# Nanobody variants against a KfrB domain-containing protein

An alanine on a short helix, its backbone open to hydrogen bonding, marks the site where this nanobody sits on its target, a KfrB domain-containing protein from Burkholderiales. Around it lie leucines, a longer helix and an arginine-bearing loop. All structures and effects described here come from computation, not experiment.

Target sequence: MGIAPELFERLAQERPRLSDKSLAAARLVMVDGVRPGDAATRVGILPAQVSRTTRALYEAEAELRETGRLASISTDLVERNLDASYTLAVSQLRSQMGDDVVVSTAEANRTYSGSVKVRTDLHLVQDVGRGKVVVHELAKLDRVPQLGQSLDIAYSNDMRRPAQVSILGINQKRGGVSR

Starting nanobody: QVQLVESGGGPVEAGGSLRLSCAASGRIPPNTWFAWFRQAPGKEREFLSVLLWQVSFSSIADSVKGRFTMSRDPAKITVYLQMNGLKPEDTAVYYCAAESGLFGGLRRLDPGDWDWGQGTQVTVSS

The two are predicted to dock like this:
Amino acid sequence: MGIAPELFERLAQERPRLSDKSLAAARLVMVDGVRPGDAATRVGILPAQVSRTTRALYEAEAELRETGRLASISTDLVERNLDASYTLAVSQLRSQMGDDVVVSTAEANRTYSGSVKVRTDLHLVQDVGRGKVVVHELAKLDRVPQLGQSLDIAYSNDMRRPAQVSILGINQKRGGVSR
Amino acid sequence: QVQLVESGGGPVEAGGSLRLSCAASGRIPPNTWFAWFRQAPGKEREFLSVLLWQVSFSSIADSVKGRFTMSRDPAKITVYLQMNGLKPEDTAVYYCAAESGLFGGLRRLDPGDWDWGQGTQVTVSS
Repeated sequence: MGIAPELFERLAQERPRLSDKSLAAARLVMVDGVRPGDAATRVGILPAQVSRTTRALYEAEAELRETGRLASISTDLVERNLDASYTLAVSQLRSQMGDDVVVSTAEANRTYSGSVKVRTDLHLVQDVGRGKVVVHELAKLDRVPQLGQSLDIAYSNDMRRPAQVSILGINQKRGGVSR
Repeated sequence: QVQLVESGGGPVEAGGSLRLSCAASGRIPPNTWFAWFRQAPGKEREFLSVLLWQVSFSSIADSVKGRFTMSRDPAKITVYLQMNGLKPEDTAVYYCAAESGLFGGLRRLDPGDWDWGQGTQVTVSS
């Protein structure tokens, strides 16, 4: 979840009342990908203060994008298409499996097992059992599975590396999540 | 590293059409994004379109939507930019670029983060 350092500095300019410690912790989180609690400990502030600071900076980003003062054409275009694809994927899944299904996104250092229920232009929805589905971004996968395939999708600690997709065949294998 | 070679530019009259090609070679990771950019004299490089290689998803910037389309030929490992209804303001050097990884790193549009071609000149006369 790292943003460019230049973007961070631009956002900080929009919130000049934030303290140096708050900004240092927010930079660790937003640019360097440090966990909020670890950032809070390193800088010597409360985790809640880190959370408020990162939220304020993300709000500044949204304001700049809404007014056209920050938005790059590539950022907005891809984000709009990702949002639309995600919304469609969840809508299609709920029409198949009902509103009680629990929808989540993929996390680092996890392996997901189950069958493909929905595919849109940019997303894949995998049934991982027990009333749960996981929505995966196709751009994060090392190969594109087809509807109905049973598969394992393994994410490493580095979400910038493609997740490894292993196709297990059409035989009915129950899904799961493992570490 | 992906090596990219653009072609298909040149002079064209207003209202005309051109198809630019970007031939890719080297190791192309499955989650590679291809993009077209252009840079007019004295202006910053402008993003035009993006394509996710492995699923053939593409999208076009609003400024050229309806006139430009992006596509690919997987057998030739080539992406295309079809440009119709060309105007003098489309005059620019057109660049192909490639980047592998999570698209959430759009802040990595810094030229040092993408593999770039050398560009092809498009000149639209009135």

Numbering runs sequentially along each chain and follows no antibody scheme. Residues belong to the binder unless marked as the target's.

In the starting design, the first lead, Asn31 and Trp33 of CDR1 and Leu52 of CDR2 gather around that alanine, target Ala139. Phe47, Phe57 and Ser59 lie along the longer helix near target Leu77 and Asn81, while Leu102 of CDR3 reaches target Lys140 and Arg160.

Variant 1. With Asn31→Ser, Leu52→Tyr, Leu102→Ile and Arg107→Glu, the predicted interaction with the target is preserved. Ser31 gives up the hydrogen bond to the backbone of target Ala139, but Tyr52 makes one instead. The pose shifts, Ile102 trades target Lys140 and Arg160 for target Gln13, and Glu107 in CDR3 forms a salt bridge with target Lys140 while sitting near the like-charged target Glu137. Gains and losses appear to cancel, and the lead is unchanged.

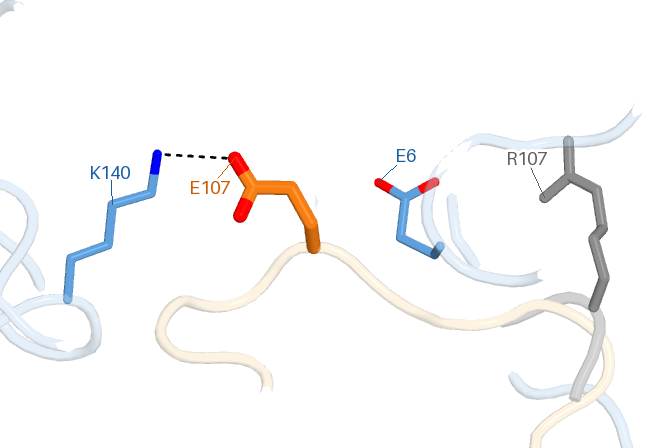
Arg107→Glu near target Glu6 and Lys140, with the old binder laid onto the new pose, the old side chain gray, the new one orange and target residues blue. Throughout, dashed lines are the polar contacts of just the one model drawn; the discussion ignores those that don't recur across predictions.

Variant 2. Built from the current lead with Pro30→Leu, Asn31→Ser, Phe57→Gly and Arg108→Ser, this variant is predicted to be a far weaker binder. It cannot be placed reliably on the target, so only the old contacts offer clues. Glycine removes the ring that rests against target Asn81 and Leu122, a plausible cost, though the other swaps may contribute. None is kept.

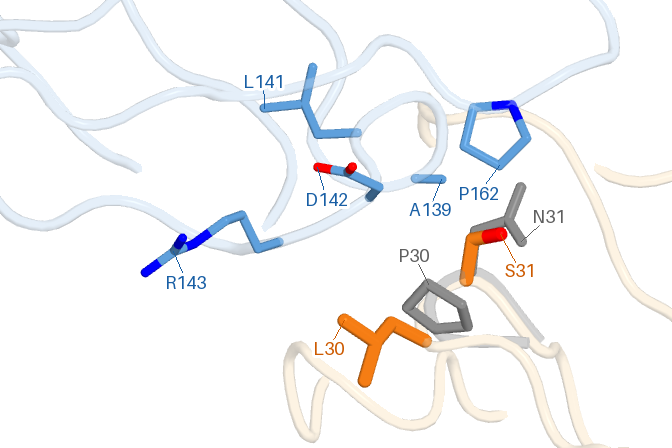
Pro30→Leu and Asn31→Ser laid onto the earlier pose, near target Ala139, Leu141, Asp142 and Arg143.

Variant 3. The Leu102→Ala variant's predicted affinity probably stays level with the current lead. Leucine leans on target Lys140 and Arg160, whereas alanine only grazes that area. In the shifted pose, Phe103 moves from target Val78 to target Arg160, and framework Glu44 pairs with target Arg65. The large side chain seems dispensable, but the swap is not adopted.

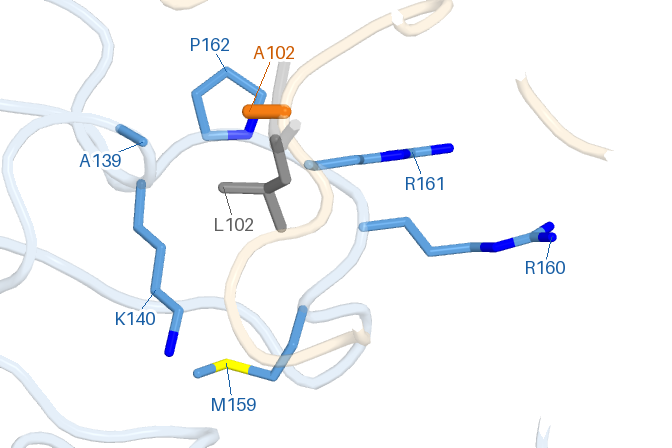
Leu102→Ala beside target Ala139, Lys140 and Met159 through Pro162.

Variant 4. Leu52→Arg may, by prediction, render the nanobody far less potent at binding than the current lead. Leucine sits against target Ala139, and with arginine no dependable pose emerges. A long, charged side chain probably fits poorly on the nonpolar patch formed by that alanine and target Leu122 and Leu138. Leucine stays.

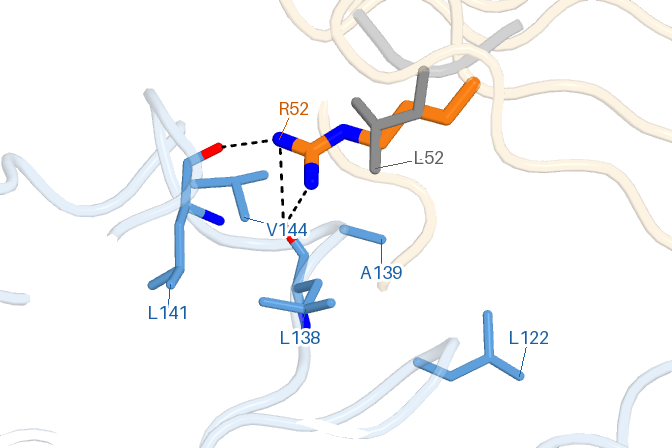
Leu52→Arg among target Leu122, Leu138, Ala139, Leu141 and Val144.

Variant 5. The set Phe57→Met, Ser59→Ala, Gly101→Asp and Leu102→Tyr is computed to underperform the current lead by a wide margin. Its placement is uncertain. Alanine cannot make the hydrogen bond from Ser59 to target Asn81, and methionine replaces the flat ring beside it. The CDR3 swaps also add charge and bulk near target Arg160. Any of these could matter, and the set is dropped.

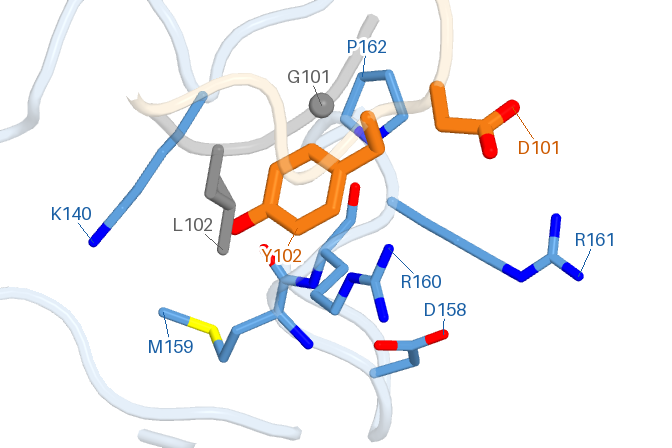
Leu102→Tyr and Gly101→Asp laid onto the earlier pose, near target Lys140 and Asp158 through Pro162.

Variant 6. Leu109→Phe is expected to be neutral for binding relative to the current lead. This CDR3 leucine has no lasting contact with the target, and the ring merely brushes target Ala71 and Ile73. Extra hydrophobic surface presumably earns little when so little of it is buried. The lead stands.

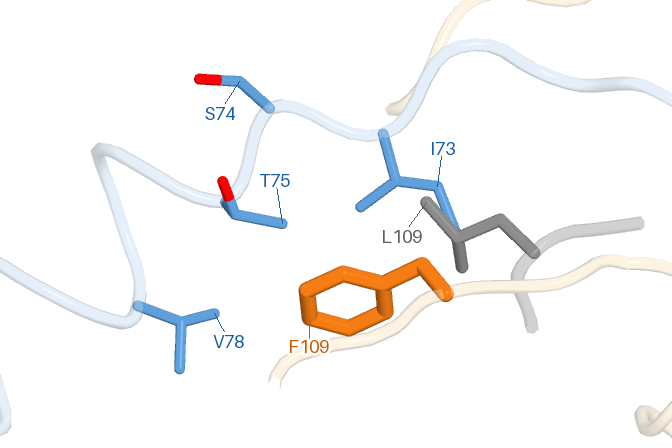
Leu109→Phe near target Ile73, Ser74, Thr75 and Val78, with the old binder laid onto the new pose.

Variant 7. With Gln54→Gly and Asp110→Arg, the modelled interaction is about as strong as before. Glycine in CDR2 forfeits hydrogen bonds to the backbone of target Leu138 and Leu141, while position 110 in CDR3 stays clear of the target. As the pose shifts, Asn31 loses its bond to target Ala139, but framework Phe37 and Arg45 settle against target Ala71, which may compensate. The pair is not taken up.

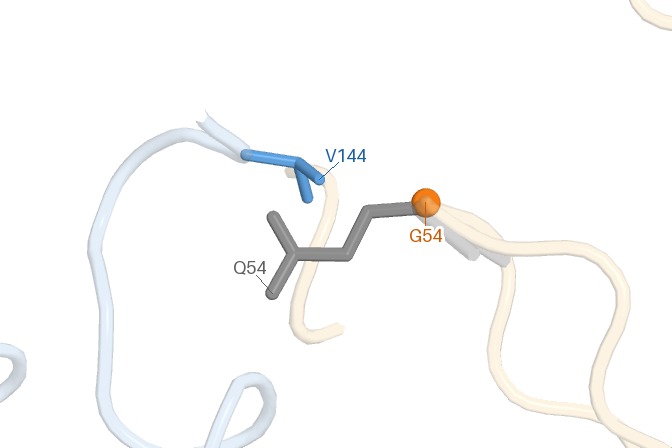
Gln54→Gly beside target Val144, with the old binder laid onto the new pose.

Variant 8. Built with Thr32→Tyr, Leu52→Phe, Val55→Thr and Leu102→Ala, this variant is predicted to bind more strongly than the current lead. In a shifted pose, Phe52 covers target Leu122 and Leu138 as well as Ala139. Thr55 exchanges valine's contact with target Val144 for a hydrogen bond to the backbone of target Asp121. Ala102 rests on target Pro162 and bonds backbone to backbone with target Ala139, while Tyr32 stays off the interface. Gln54 loses its bond to target Leu138, and Phe103 leaves target Val78. Fuller nonpolar coverage and the new backbone bonds plausibly outweigh those losses, though no single swap can be credited. All four enter the new lead.

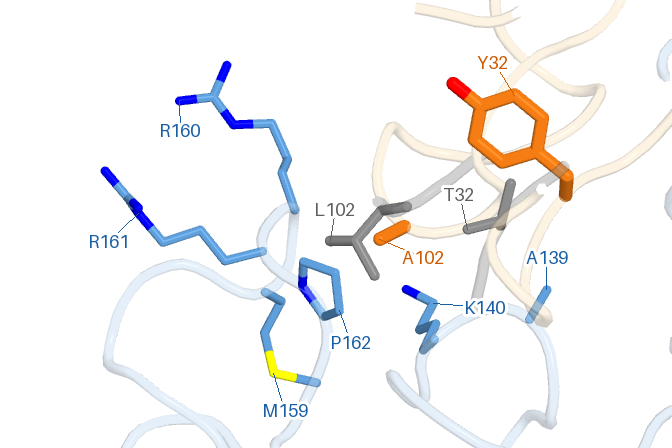
Leu102→Ala and Thr32→Tyr, shown with target Ala139, Lys140 and Met159 through Pro162.

Variant 9. With Phe52→Glu and Leu106→Val, predicted affinity probably sinks far below the current lead. No trustworthy complex results. Glutamate would bring a charge to target Leu122, Leu138 and Ala139, and together with variant 4 this suggests that the patch rejects charge of either sign. Shortening Leu106, which touches target Val78 from CDR3, may add to the loss. Both swaps are discarded.

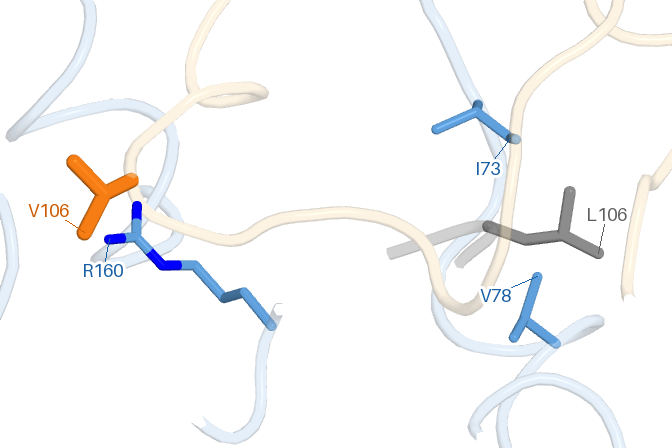
Leu106→Val laid onto the earlier pose, near target Ile73, Val78 and Arg160.

Variant 10. Ile28→Val may leave the binder's computed potency equal to that of the current lead. Neither side chain engages the target from this CDR1 position, so trimming a carbon presumably changes little. Isoleucine is retained.

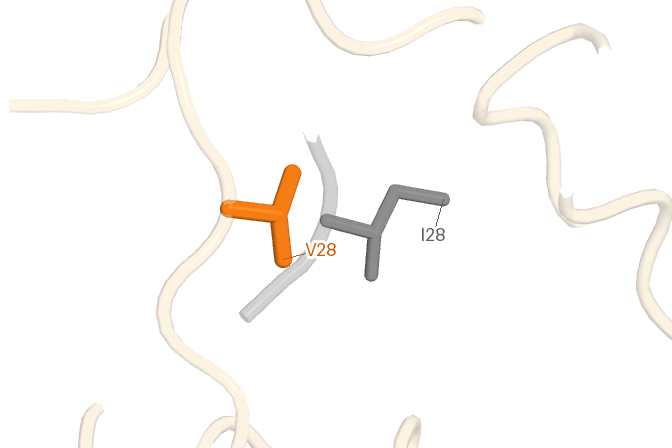
Ile28→Val, with no target residue close enough to draw.

Variant 11. Gln54→Gly, on its own, is predicted to outperform the current lead. Here the glutamine only rests against target Val144, and glycine keeps a faint touch. Elsewhere, Arg107 gains a salt bridge with target Glu137, and Asn31 loses its bond to the backbone of target Ala139. Unlike in variant 7, the glutamine has no hydrogen bonds to the target left to lose and position 110 is unaltered, either of which may explain the difference. Gly54 joins the lead.

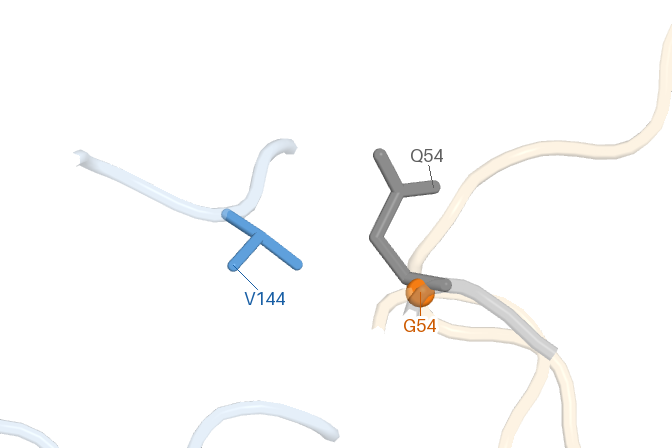
Gln54→Gly beside target Val144.

Variant 12. Asn31→Thr, Gly54→Val, Thr55→Ser and Leu109→Glu together are expected to be highly detrimental to binding. Thr31 adds a hydrogen bond to the backbone of target Leu141, Val54 meets target Val144, and Ser55 keeps the bond to target Asp121. Glu109 leaves target Leu70, Ile73 and Thr75, which leucine skims, and framework Asp62 loses its salt bridge with target Arg80. These mixed changes do not readily explain so large a drop. The lead is unchanged.

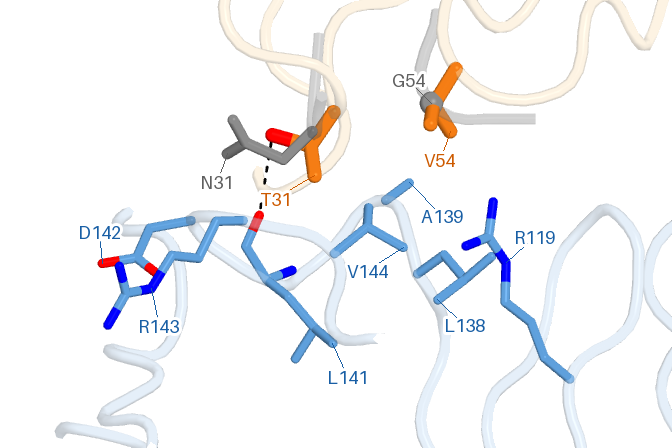
Asn31→Thr and Gly54→Val near target Leu138, Ala139, Leu141 and Val144.

Variant 13. With Trp33→Tyr, Phe57→Tyr, Ala102→Gln and Asp113→Trp, the predicted interaction is weakened. Tyr57 gains a hydrogen bond to target Asn81, but Tyr33 no longer reaches target Leu122. In CDR3, Gln102 lacks alanine's backbone bond to target Ala139, and Trp113 replaces a salt bridge to target Arg160 with a contact on target Ala62. The losses seem to dominate, and the set is left behind.

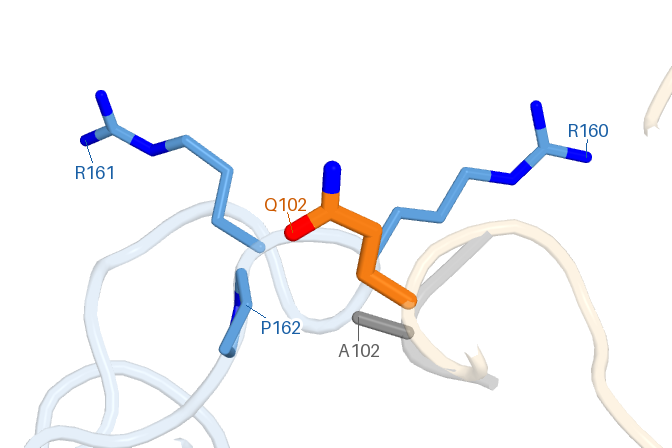
Ala102→Gln near target Arg160, Arg161 and Pro162, with the old binder laid onto the new pose.

Variant 14. Built with Gly101→Ala, Phe103→Leu, Leu109→Ile and Pro111→Phe, all in CDR3, this variant is modelled as a weaker binder than the current lead. Leu103 still lies against target Arg160, Ile109 meets target Leu7 and Leu70, and Phe111 adds a backbone bond with target Arg69. However, Ala102 loses its backbone bond with target Ala139. Replacing a glycine and a proline may reshape the loop at the expense of that anchor. The swaps are not kept.

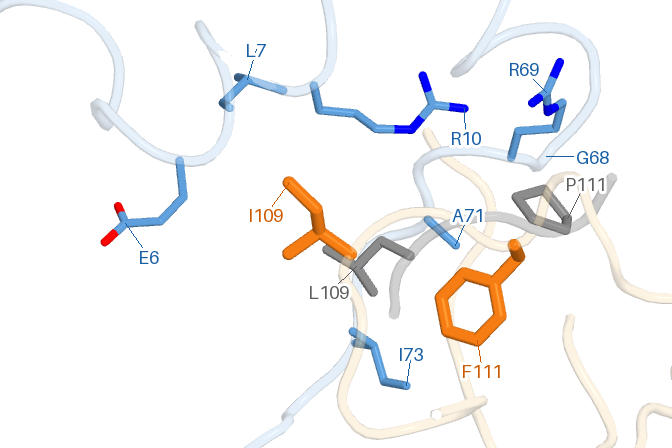
Pro111→Phe and Leu109→Ile near target Leu7, Arg69, Ala71 and Ile73.

Variant 15. With Asn31→Asp, Thr55→Phe, Phe103→Tyr and Asp110→Leu, computed affinity probably falls far below the current lead. The binding mode is unresolved. Phenylalanine lacks the hydroxyl that Thr55 offers to target Asp121, and leucine cannot keep the salt bridge that Asp110 now makes with target Arg10. Asp31 would also place a charge against target Ala139. These possible causes cannot be separated, and the lead stands.

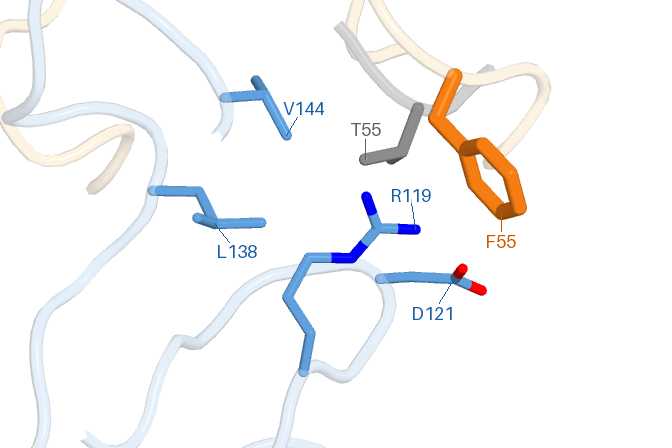
Thr55→Phe laid onto the earlier pose, near target Arg119, Asp121, Leu138 and Val144.

Variant 16. Gly105→Ser with Trp114→Phe may, by prediction, make the nanobody more potent at binding than the current lead. Neither CDR3 position holds a stable contact with the target before or after, although Ala102 now also presses on target Arg160. An indirect effect on loop shape is possible, but the contacts do not establish it. Both swaps are carried forward.

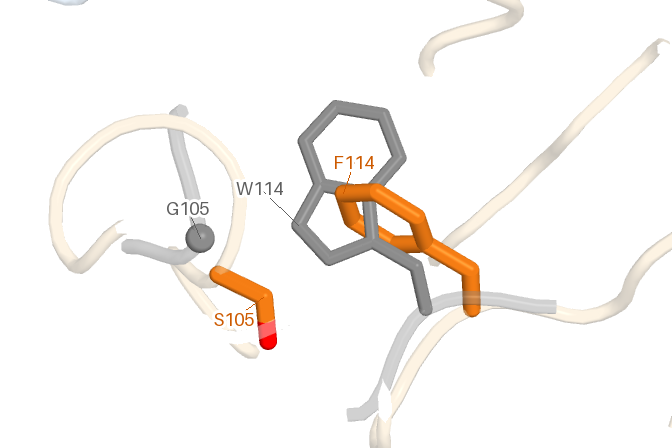
Trp114→Phe and Gly105→Ser, with no target residue close enough to draw.

Variant 17. The set Asn31→Ile, Thr55→Asn, Ser59→Tyr and Leu109→Gln is predicted to underperform the current lead severely. It finds no convincing position on the target. Tyrosine may be too large where Ser59 fits against target Leu77 and Asn81, and asparagine may miss threonine's bond to target Asp121. The other swaps alter contacts with target Ala139, Ile73 and Thr75. None is adopted.

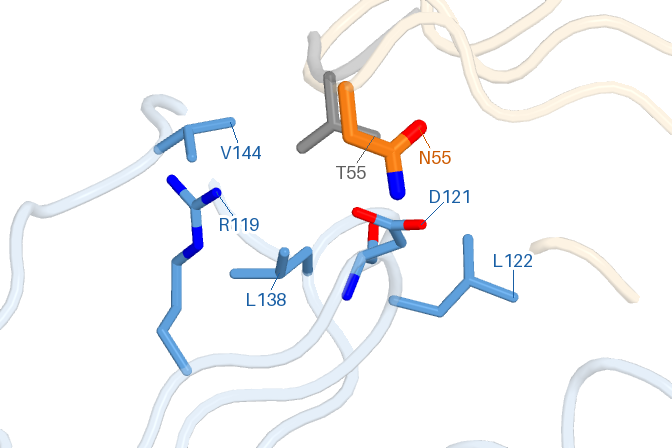
Thr55→Asn laid onto the earlier pose, near target Arg119, Asp121, Leu122 and Leu138.

The best design overall is variant 16, which has a confidently modelled interface and is predicted to bind far better than the start. It carries Thr32→Tyr, Leu52→Phe, Gln54→Gly, Val55→Thr, Leu102→Ala, Gly105→Ser and Trp114→Phe.

Final nanobody: QVQLVESGGGPVEAGGSLRLSCAASGRIPPNYWFAWFRQAPGKEREFLSVLFWGTSFSSIADSVKGRFTMSRDPAKITVYLQMNGLKPEDTAVYYCAAESGAFGSLRRLDPGDFDWGQGTQVTVSS

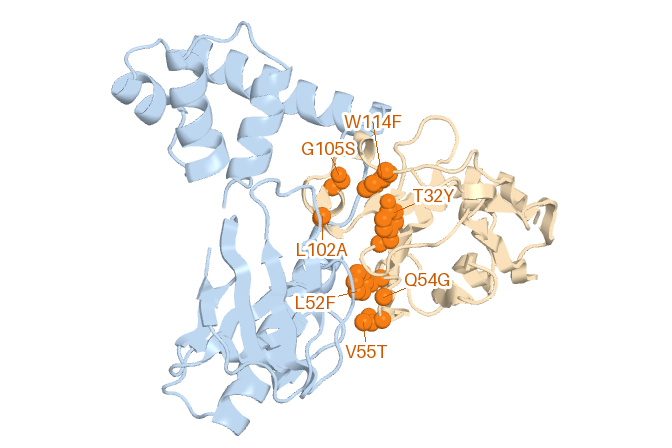
The whole final complex, with the target pale blue, the binder pale orange and side chains that differ from the start as orange spheres.

The predictions favor aromatic cover over target Leu122, Leu138 and Ala139, supplied by Trp33 and Phe52 with Phe57 alongside. Around that core they favor small residues: Thr55 bonding to the backbone of target Asp121, Ala102 pairing its backbone with target Ala139, and Ser59 bonding to target Asn81. Glycine is preferred at position 54 once the neighbouring swaps are in place, the only gain traced to a single swap. Nonpolar Phe47, Leu106 and Leu109 line the target from Ile73 to Val78, while Arg107 pairs with target Glu79 and Glu137, and Asp113 with target Arg160.

The clearest thing to avoid is charge at position 52. Less certainly, because the swaps come in groups, the predictions disfavor removing the ring at 57, enlarging 55 or 59, and CDR3 changes that break the backbone bond to target Ala139. New contacts at the rim do not appear to repay the loss of that bond.